A nanobody against a Maritalea sugar phosphotransferase

The surface covered by the binder comprised helices, loops and part of a strand, with hydrophobic side chains lying among several arginines. It belonged to protein-N(Pi)-phosphohistidine--sugar phosphotransferase from Maritalea, possibly represented here by a single domain. All structures and binding outcomes were computed, and none was tested experimentally.

Target sequence: MEIAQILASKAIVPCAKVTCKRQLLQLAAERASEVVGLDAHQIFETLKEREQLGSTGLGDGIAIPHGKLKGLDGVHCILIRLEHGIEFEAVDDKPVDLAFVLLAPQGSGADHLKALSRIARLTRTPGLMERLRKMQSAEDIHEFLTREAEETNAA

Starting nanobody (VHH) sequence: QVQLQESGGGLVQAGGSLRLSCTASGRTQPFLGMGWFRQAPGKEREFVATVYLLLVEPDYADSVKGRFTISRDNAKNTVYLQMNSLKPEDTAVYYCAAGDDYGGTSEEDYDYWGQGTQVTVSS

Computed backbone of the complex, before any changes:
């Protein structure tokens, strides 16, 4: 599963100003609602419920909030880059400034796992996230991730 | 260099229990998936269970569901397999596996493997 297939340019928030995990999840839900046409409150509750079971902050400033939704037509990713890192209870106790928010259809176990694996591999590619953090626009980030996803997948 | 070290294997009577442990060293980032596979003599290695960093629900092979419980301790970079109600069919070498990505139910999803620990269930 290529990240370009699940991450639209309009799903990238390149410069967000939030102060806590709740605000991040709220922003993610609002943007996801615009992308997939589902109710923002429903999306927020799904993300919140998963996060309450344990932080999705995997270290090095990265989090992968996620959840499953009824009525969703496929896997979707929302990318949010924060101006300043926020407390997220990540595994390394560092603030999170990059969130890859993943939404999957109810009952999509295999596709959901594949998307999580793809994002995690991408975020652990040496130097890749540091380059992403230096980009200015959603369009530049989208082109970068599309190109790098093809290169990472080919490897 | 990542290394996985299993422990806790041994001989047990049918109906008994064992707890396997697997500790990863040589890496500070937690693995996204860690799991157990097993291989009985003359058979292919098969999936047993996996637990994920990001997903709450583990995956289990149908043959062990309800009898085995997988868990992890992220602070110790360790995965456990609690095996209850053991049967002679559970006799195998049990291998710990971990991956640089999410893992899953297939051997191909994992990059690092332990040496294995023998579990023998007598009738």

Residues were numbered sequentially along each chain, without an antibody numbering scheme. Each step was made on, and compared with, the baseline, meaning the best design up to that point.

Step 1. The change p.Leu54Ile altered a CDR2 residue that packed against target Thr56, Leu58, Ile64 and Leu116 and formed backbone hydrogen bonds with target Arg50 and His66. The model suggested that it hindered recognition of the target. Isoleucine lost the Leu116 contact and rested against His66 without the hydrogen bond. Branching nearer the backbone may have fitted less well among these particular neighbors.

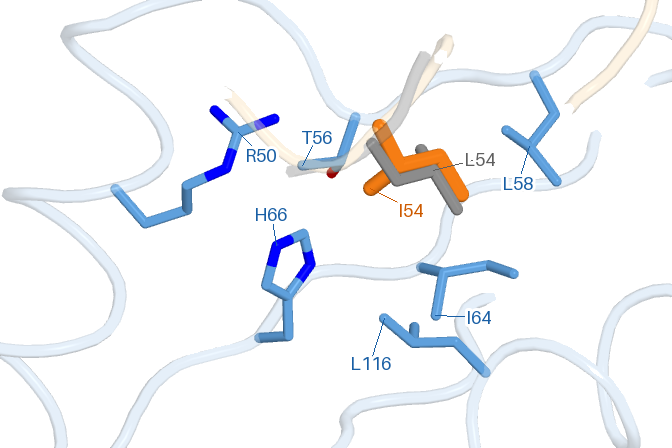
Binder p.Leu54Ile with target Arg50, Thr56, Leu58, Ile64, His66 and Leu116; in the close-ups, old side chains are gray, new ones orange and target residues blue. The close-ups each come from a single predicted structure, whose polar contacts are dashed; the description keeps to bonds found in a majority of the models.

Step 2. In p.Phe31Pro + p.Leu53Gln + p.Thr105Arg, the original CDR1 phenylalanine grazed target Arg124, the CDR2 leucine lay against target Leu58, and the CDR3 threonine had no stable partner. The combination severely compromised predicted affinity. No reliable binding arrangement emerged. Placing polar glutamine at a hydrophobic contact was a plausible cause, although the changes were not separated.

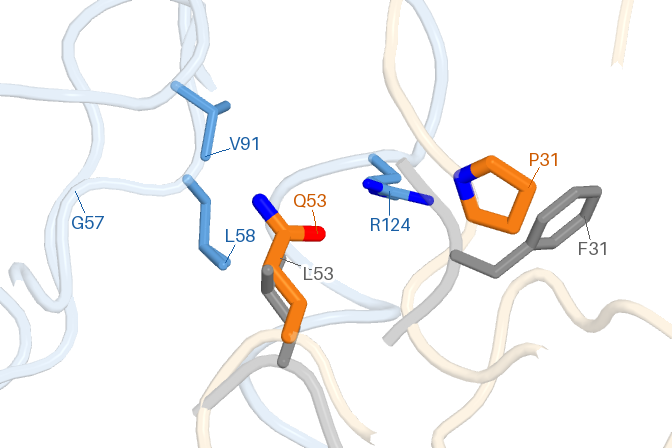
Binder p.Leu53Gln and p.Phe31Pro with target Gly57, Leu58, Val91 and Arg124.

Step 3. The change p.Gly103Tyr replaced a CDR3 glycine that made no persistent target contact. With it, the binder was predicted to bind less tightly. Tyrosine added packing against target Leu113, so the contacts did not explain the loss; the loop may have needed glycine's conformational freedom.

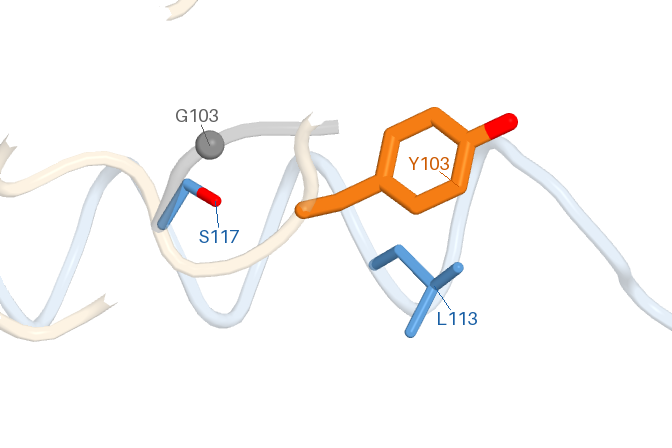
Binder p.Gly103Tyr with target Leu113 and Ser117.

Step 4. The change p.Leu55Pro affected a CDR2 leucine resting on target Leu113 and Leu116, both helical residues. Its computed effect on binding was strongly unfavorable. The complex could no longer be modelled with confidence. Proline restricts the backbone and lacks an amide hydrogen, so it may have distorted the loop beside binder Leu54.

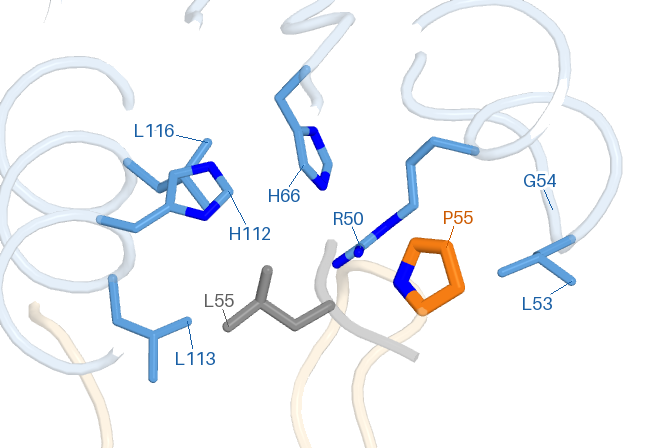
Binder p.Leu55Pro with target Arg50, His66, Leu113 and Leu116.

Step 5. The changes were p.Leu54Glu + p.Val56Tyr + p.Tyr102Phe. Binder Leu54 occupied the patch around target Leu58 and Ile64, binder Val56 touched target Arg50 and Leu53, and binder Tyr102 in CDR3 covered target Leu113, Leu116 and Ser117. The model suggested that the set greatly hindered recognition, and it gave no dependable placement. Burying glutamate among hydrophobic residues was probably costly, and tyrosine at position 56 may have been too bulky, but neither was tested alone.

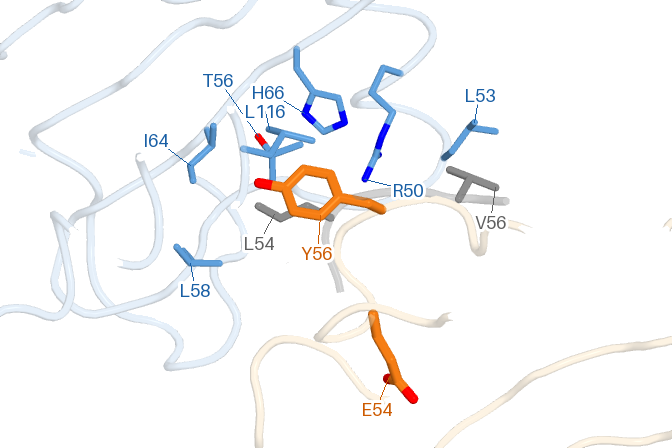
Binder p.Val56Tyr and p.Leu54Glu with target Arg50, Leu53, Leu58, Ile64 and Leu116.

Step 6. The set p.Phe31Pro + p.Leu54Ile + p.Tyr102Phe altered all three CDRs, at residues lying respectively near target Arg124, on the Leu58 and Ile64 patch, and along the helix bearing Leu116. It greatly boosted predicted affinity and became the baseline. Binder Pro31 still only skimmed Arg124, while binder Ile54 held target Thr56, Leu58 and Ile64 and kept its hydrogen bond to Arg50. Binder Phe102 left Leu113, stayed on Leu116 and Ser117, and gained a backbone hydrogen bond to Ser117. Target Val91 exchanged binder Pro30 for binder Leu53 as a partner, and binder Leu55 drew away from Leu116. Proline may have stiffened CDR1, and phenylalanine spared the burial of a hydroxyl, but no single change could be credited. Each had appeared earlier in a poorer design, which suggested that context mattered.

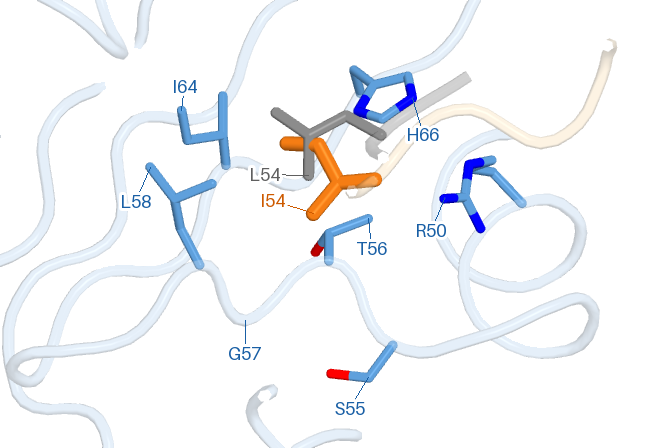
Binder p.Leu54Ile with target Arg50, Thr56, Leu58, Ile64 and His66.

Step 7. The change p.Gly104Gln added a side chain at a CDR3 position with no steady partner on the target. The binder was then predicted to bind more tightly, and the change was carried forward. Glutamine made no lasting contact either, so any benefit was presumably indirect, perhaps through a less flexible loop.

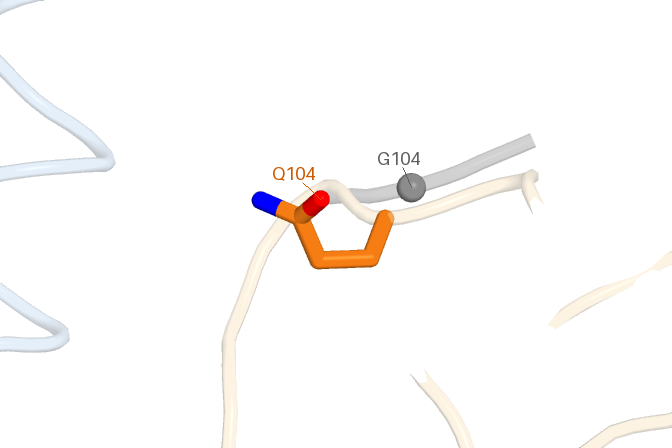
Binder p.Gly104Gln, with no target residue near enough to be drawn.

Step 8. The set p.Ile54Tyr + p.Leu55Val + p.Val56Ile rebuilt a stretch of CDR2. The first residue had packed on target Thr56, Leu58 and Ile64, the second had brushed target Arg50, His66, Leu113 and Leu116, and the third had leaned on target Arg50 and Leu53. The predicted effect was highly unfavorable, and the binder's position became uncertain. Tyrosine may have overfilled a site suited to an aliphatic residue, though the other changes could also have contributed.

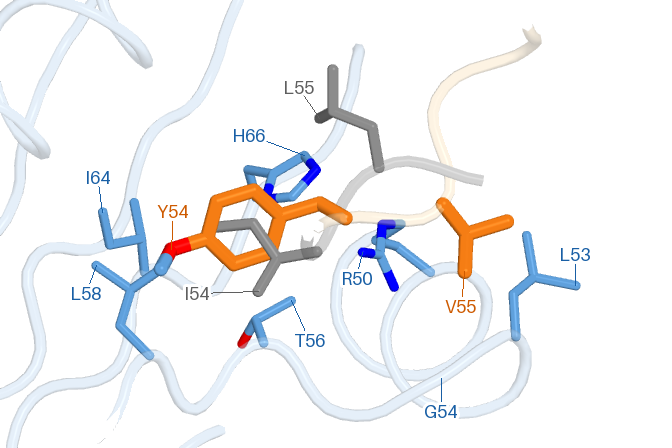
Binder p.Ile54Tyr and p.Leu55Val with target Arg50, Leu53, Thr56, Leu58, Ile64 and His66.

Step 9. The change p.Leu53Ala shortened the binder side chain that spanned target Leu58 and Val91. The model suggested that it strongly hindered recognition. Alanine lost Leu58 and scarcely reached Val91, consistent with a need for enough nonpolar bulk to cover both loop residues.

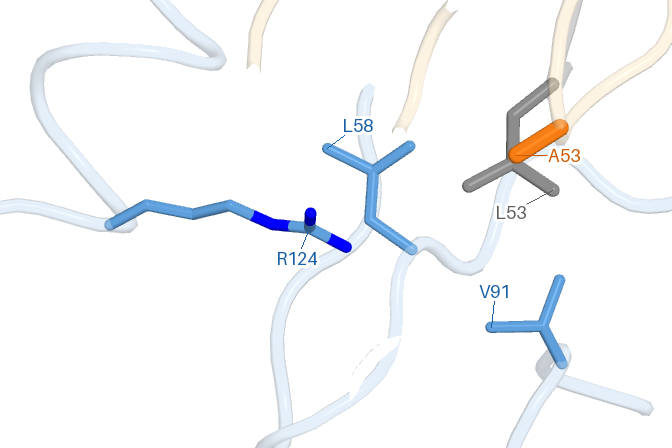
Binder p.Leu53Ala with target Leu58, Val91 and Arg124.

Step 10. In p.Pro31Arg + p.Leu53Tyr + p.Ile54Val, the outgoing proline lay close to target Arg124, the leucine bridged target Leu58 and Val91, and the isoleucine sat on target Thr56, Leu58 and Ile64. The set sharply compromised predicted affinity. No convincing complex was obtained. Repulsion between arginines, crowding by tyrosine and underfilling by valine were all possible and could not be distinguished.

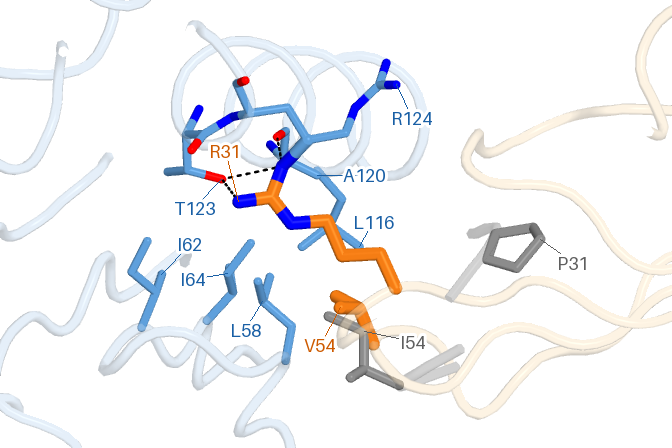
Binder p.Ile54Val and p.Pro31Arg with target Leu58, Ile64, Leu116, Ala120 and Arg124.

Step 11. The change p.Leu53Arg put a charge in place of the binder leucine touching target Leu58 and Val91. With it, the binder was predicted to bind far less tightly and could not be placed reliably. A long cationic side chain probably suited neither these hydrophobic partners nor nearby target Arg124.

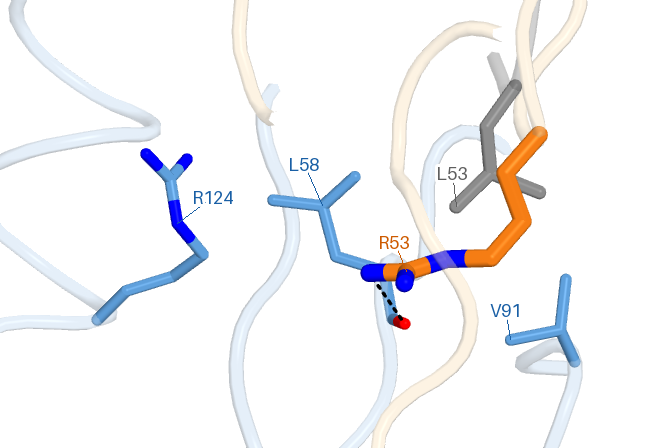
Binder p.Leu53Arg with target Leu58, Val91 and Arg124.

Step 12. The change p.Ile54Leu restored the starting residue where isoleucine packed on target Thr56, Leu58 and Ile64 and hydrogen-bonded to Arg50. Its computed effect was unfavorable. Leucine kept those contacts and regained the His66 hydrogen bond, and binder Leu55 settled on target Leu113, but binder Phe102 lost a contact with target Ala120. The preference of step 1 was thus reversed, suggesting that isoleucine's advantage depended on the changes since made in CDR1 or CDR3.

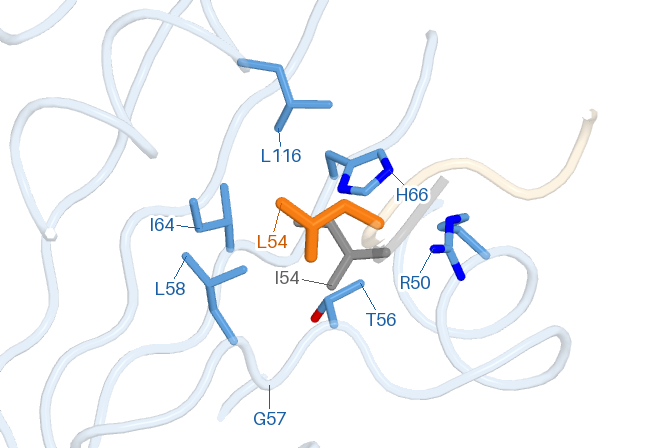
Binder p.Ile54Leu with target Arg50, Thr56, Leu58, Ile64, His66 and Leu116.

Step 13. The change p.Leu32Asp replaced a CDR1 leucine nestled against target Leu58, Ala120 and Arg124. The model suggested that it severely hindered recognition. Aspartate formed a salt bridge with Arg124 but gave up the packing, and binder Asp101 lost a hydrogen bond to target Ser117. Binder Gln29, Pro30 and Ile54 gained packing on target Asp60, Val91 and His66, respectively. These gains apparently could not repay the loss of hydrophobic cover and the cost of partly burying a charge.

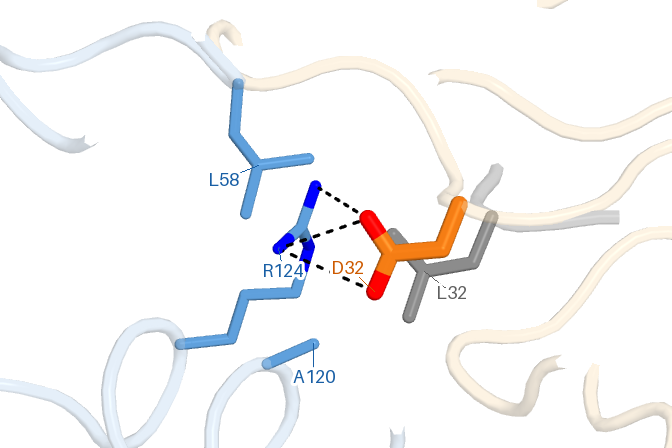
Binder p.Leu32Asp with target Leu58, Ala120 and Arg124.

Step 14. The change p.Gly99Lys affected a CDR3 glycine that did not consistently touch the target. It boosted predicted affinity and joined the baseline. Lysine also stayed clear, but neighboring binder Asp100 gained a backbone hydrogen bond to target Arg121, while binder Asp101 lost its bond to Ser117. The change probably acted by repositioning the loop along the helix.

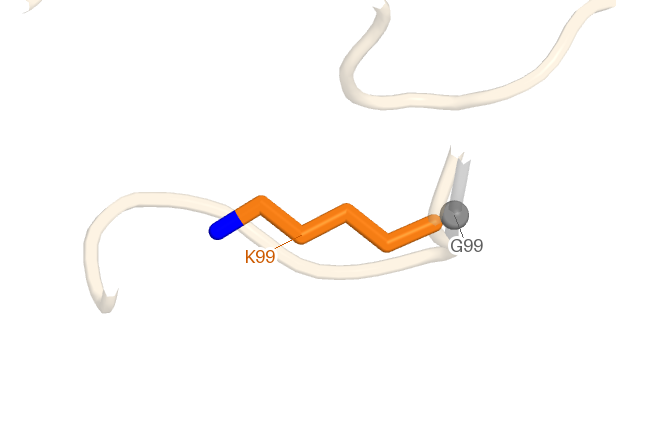
Binder p.Gly99Lys, with no target residue within drawing range.

Step 15. In p.Gln29Leu + p.Pro31Phe + p.Gly103Ile, the original CDR1 glutamine hydrogen-bonded to target Asp60 and packed on Arg124, the proline grazed Arg124, and the glycine lightly touched target Leu113. The binder was predicted to bind less tightly. Binder Leu29 packed on target Gly59, Asp60 and Arg124, binder Ile103 reached target Leu113 and Lys114, and Phe31 remained peripheral. Binder Pro30 and Leu55 also gained packing, but the hydrogen bonds to target Asp60 and Arg121 disappeared. Those losses may have outweighed the added surface, although no change was isolated.

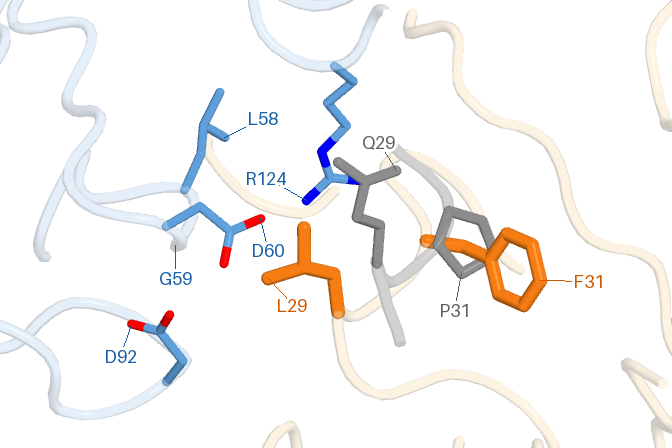
Binder p.Gln29Leu and p.Pro31Phe with target Leu58, Gly59, Asp60 and Arg124.

Step 16. The change p.Leu55Met replaced a binder residue only loosely in touch with target Arg50, His66, Leu113 and Leu116. Its predicted effect was strongly unfavorable. Methionine packed on target Leu53 and Gly54 and made a backbone hydrogen bond to Arg50. Meanwhile, binder Ile54 and Val56 lost their hold on Arg50, and binder Leu53 left target Leu58. As with proline, replacing this leucine seemed to disturb the seating of CDR2.

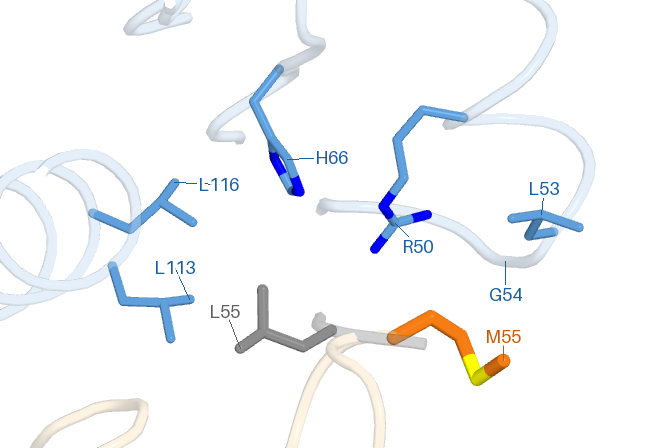
Binder p.Leu55Met with target Arg50, Leu53, Gly54, His66, Leu113 and Leu116.

The best design came from step 14 and carried p.Phe31Pro + p.Leu54Ile + p.Gly99Lys + p.Tyr102Phe + p.Gly104Gln. It was predicted to bind far better than the starting nanobody, with a confidently modelled interface.

Final sequence: QVQLQESGGGLVQAGGSLRLSCTASGRTQPPLGMGWFRQAPGKEREFVATVYLILVEPDYADSVKGRFTISRDNAKNTVYLQMNSLKPEDTAVYYCAAKDDFGQTSEEDYDYWGQGTQVTVSS

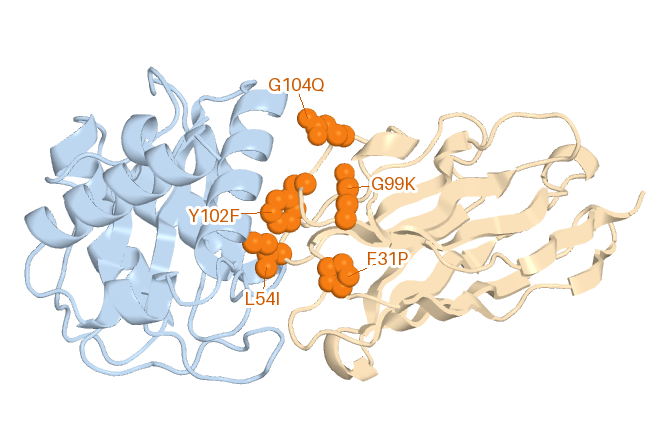
The final complex, with the target pale blue, the binder pale orange and the side chains that differ from the start shown as orange spheres.

Overall, the predictions favored a hydrophobic center built from medium-sized aliphatic residues. Binder Leu53 covered target Leu58 and Val91, Ile54 fitted target Thr56, Leu58 and Ile64, Val56 met target Arg50 and Leu53, and Leu32 lay on target Ala120 and Arg124. Binder Phe102 supplied an aromatic ring against target Leu116 and Ser117, and isoleucine at position 54 was preferred only in the background containing Pro31 and Phe102. Polar contacts surrounded this center: binder Gln29 with target Asp60, the backbones of binder Pro30, Ile54, Asp100 and Phe102 with target Arg124, Arg50, Arg121 and Ser117, respectively, and a salt bridge from binder Asp100 to target Arg124.

The predictions also favored lysine at binder position 99 and glutamine at 104, both away from the target, and the retention of Leu55 and Gly103. They disfavored aspartate at binder position 32, a small or charged residue at 53, and combinations that placed a charge or an aromatic ring at 54. Added contacts were not favored when they came at the expense of the hydrophobic center or the seating of the loops.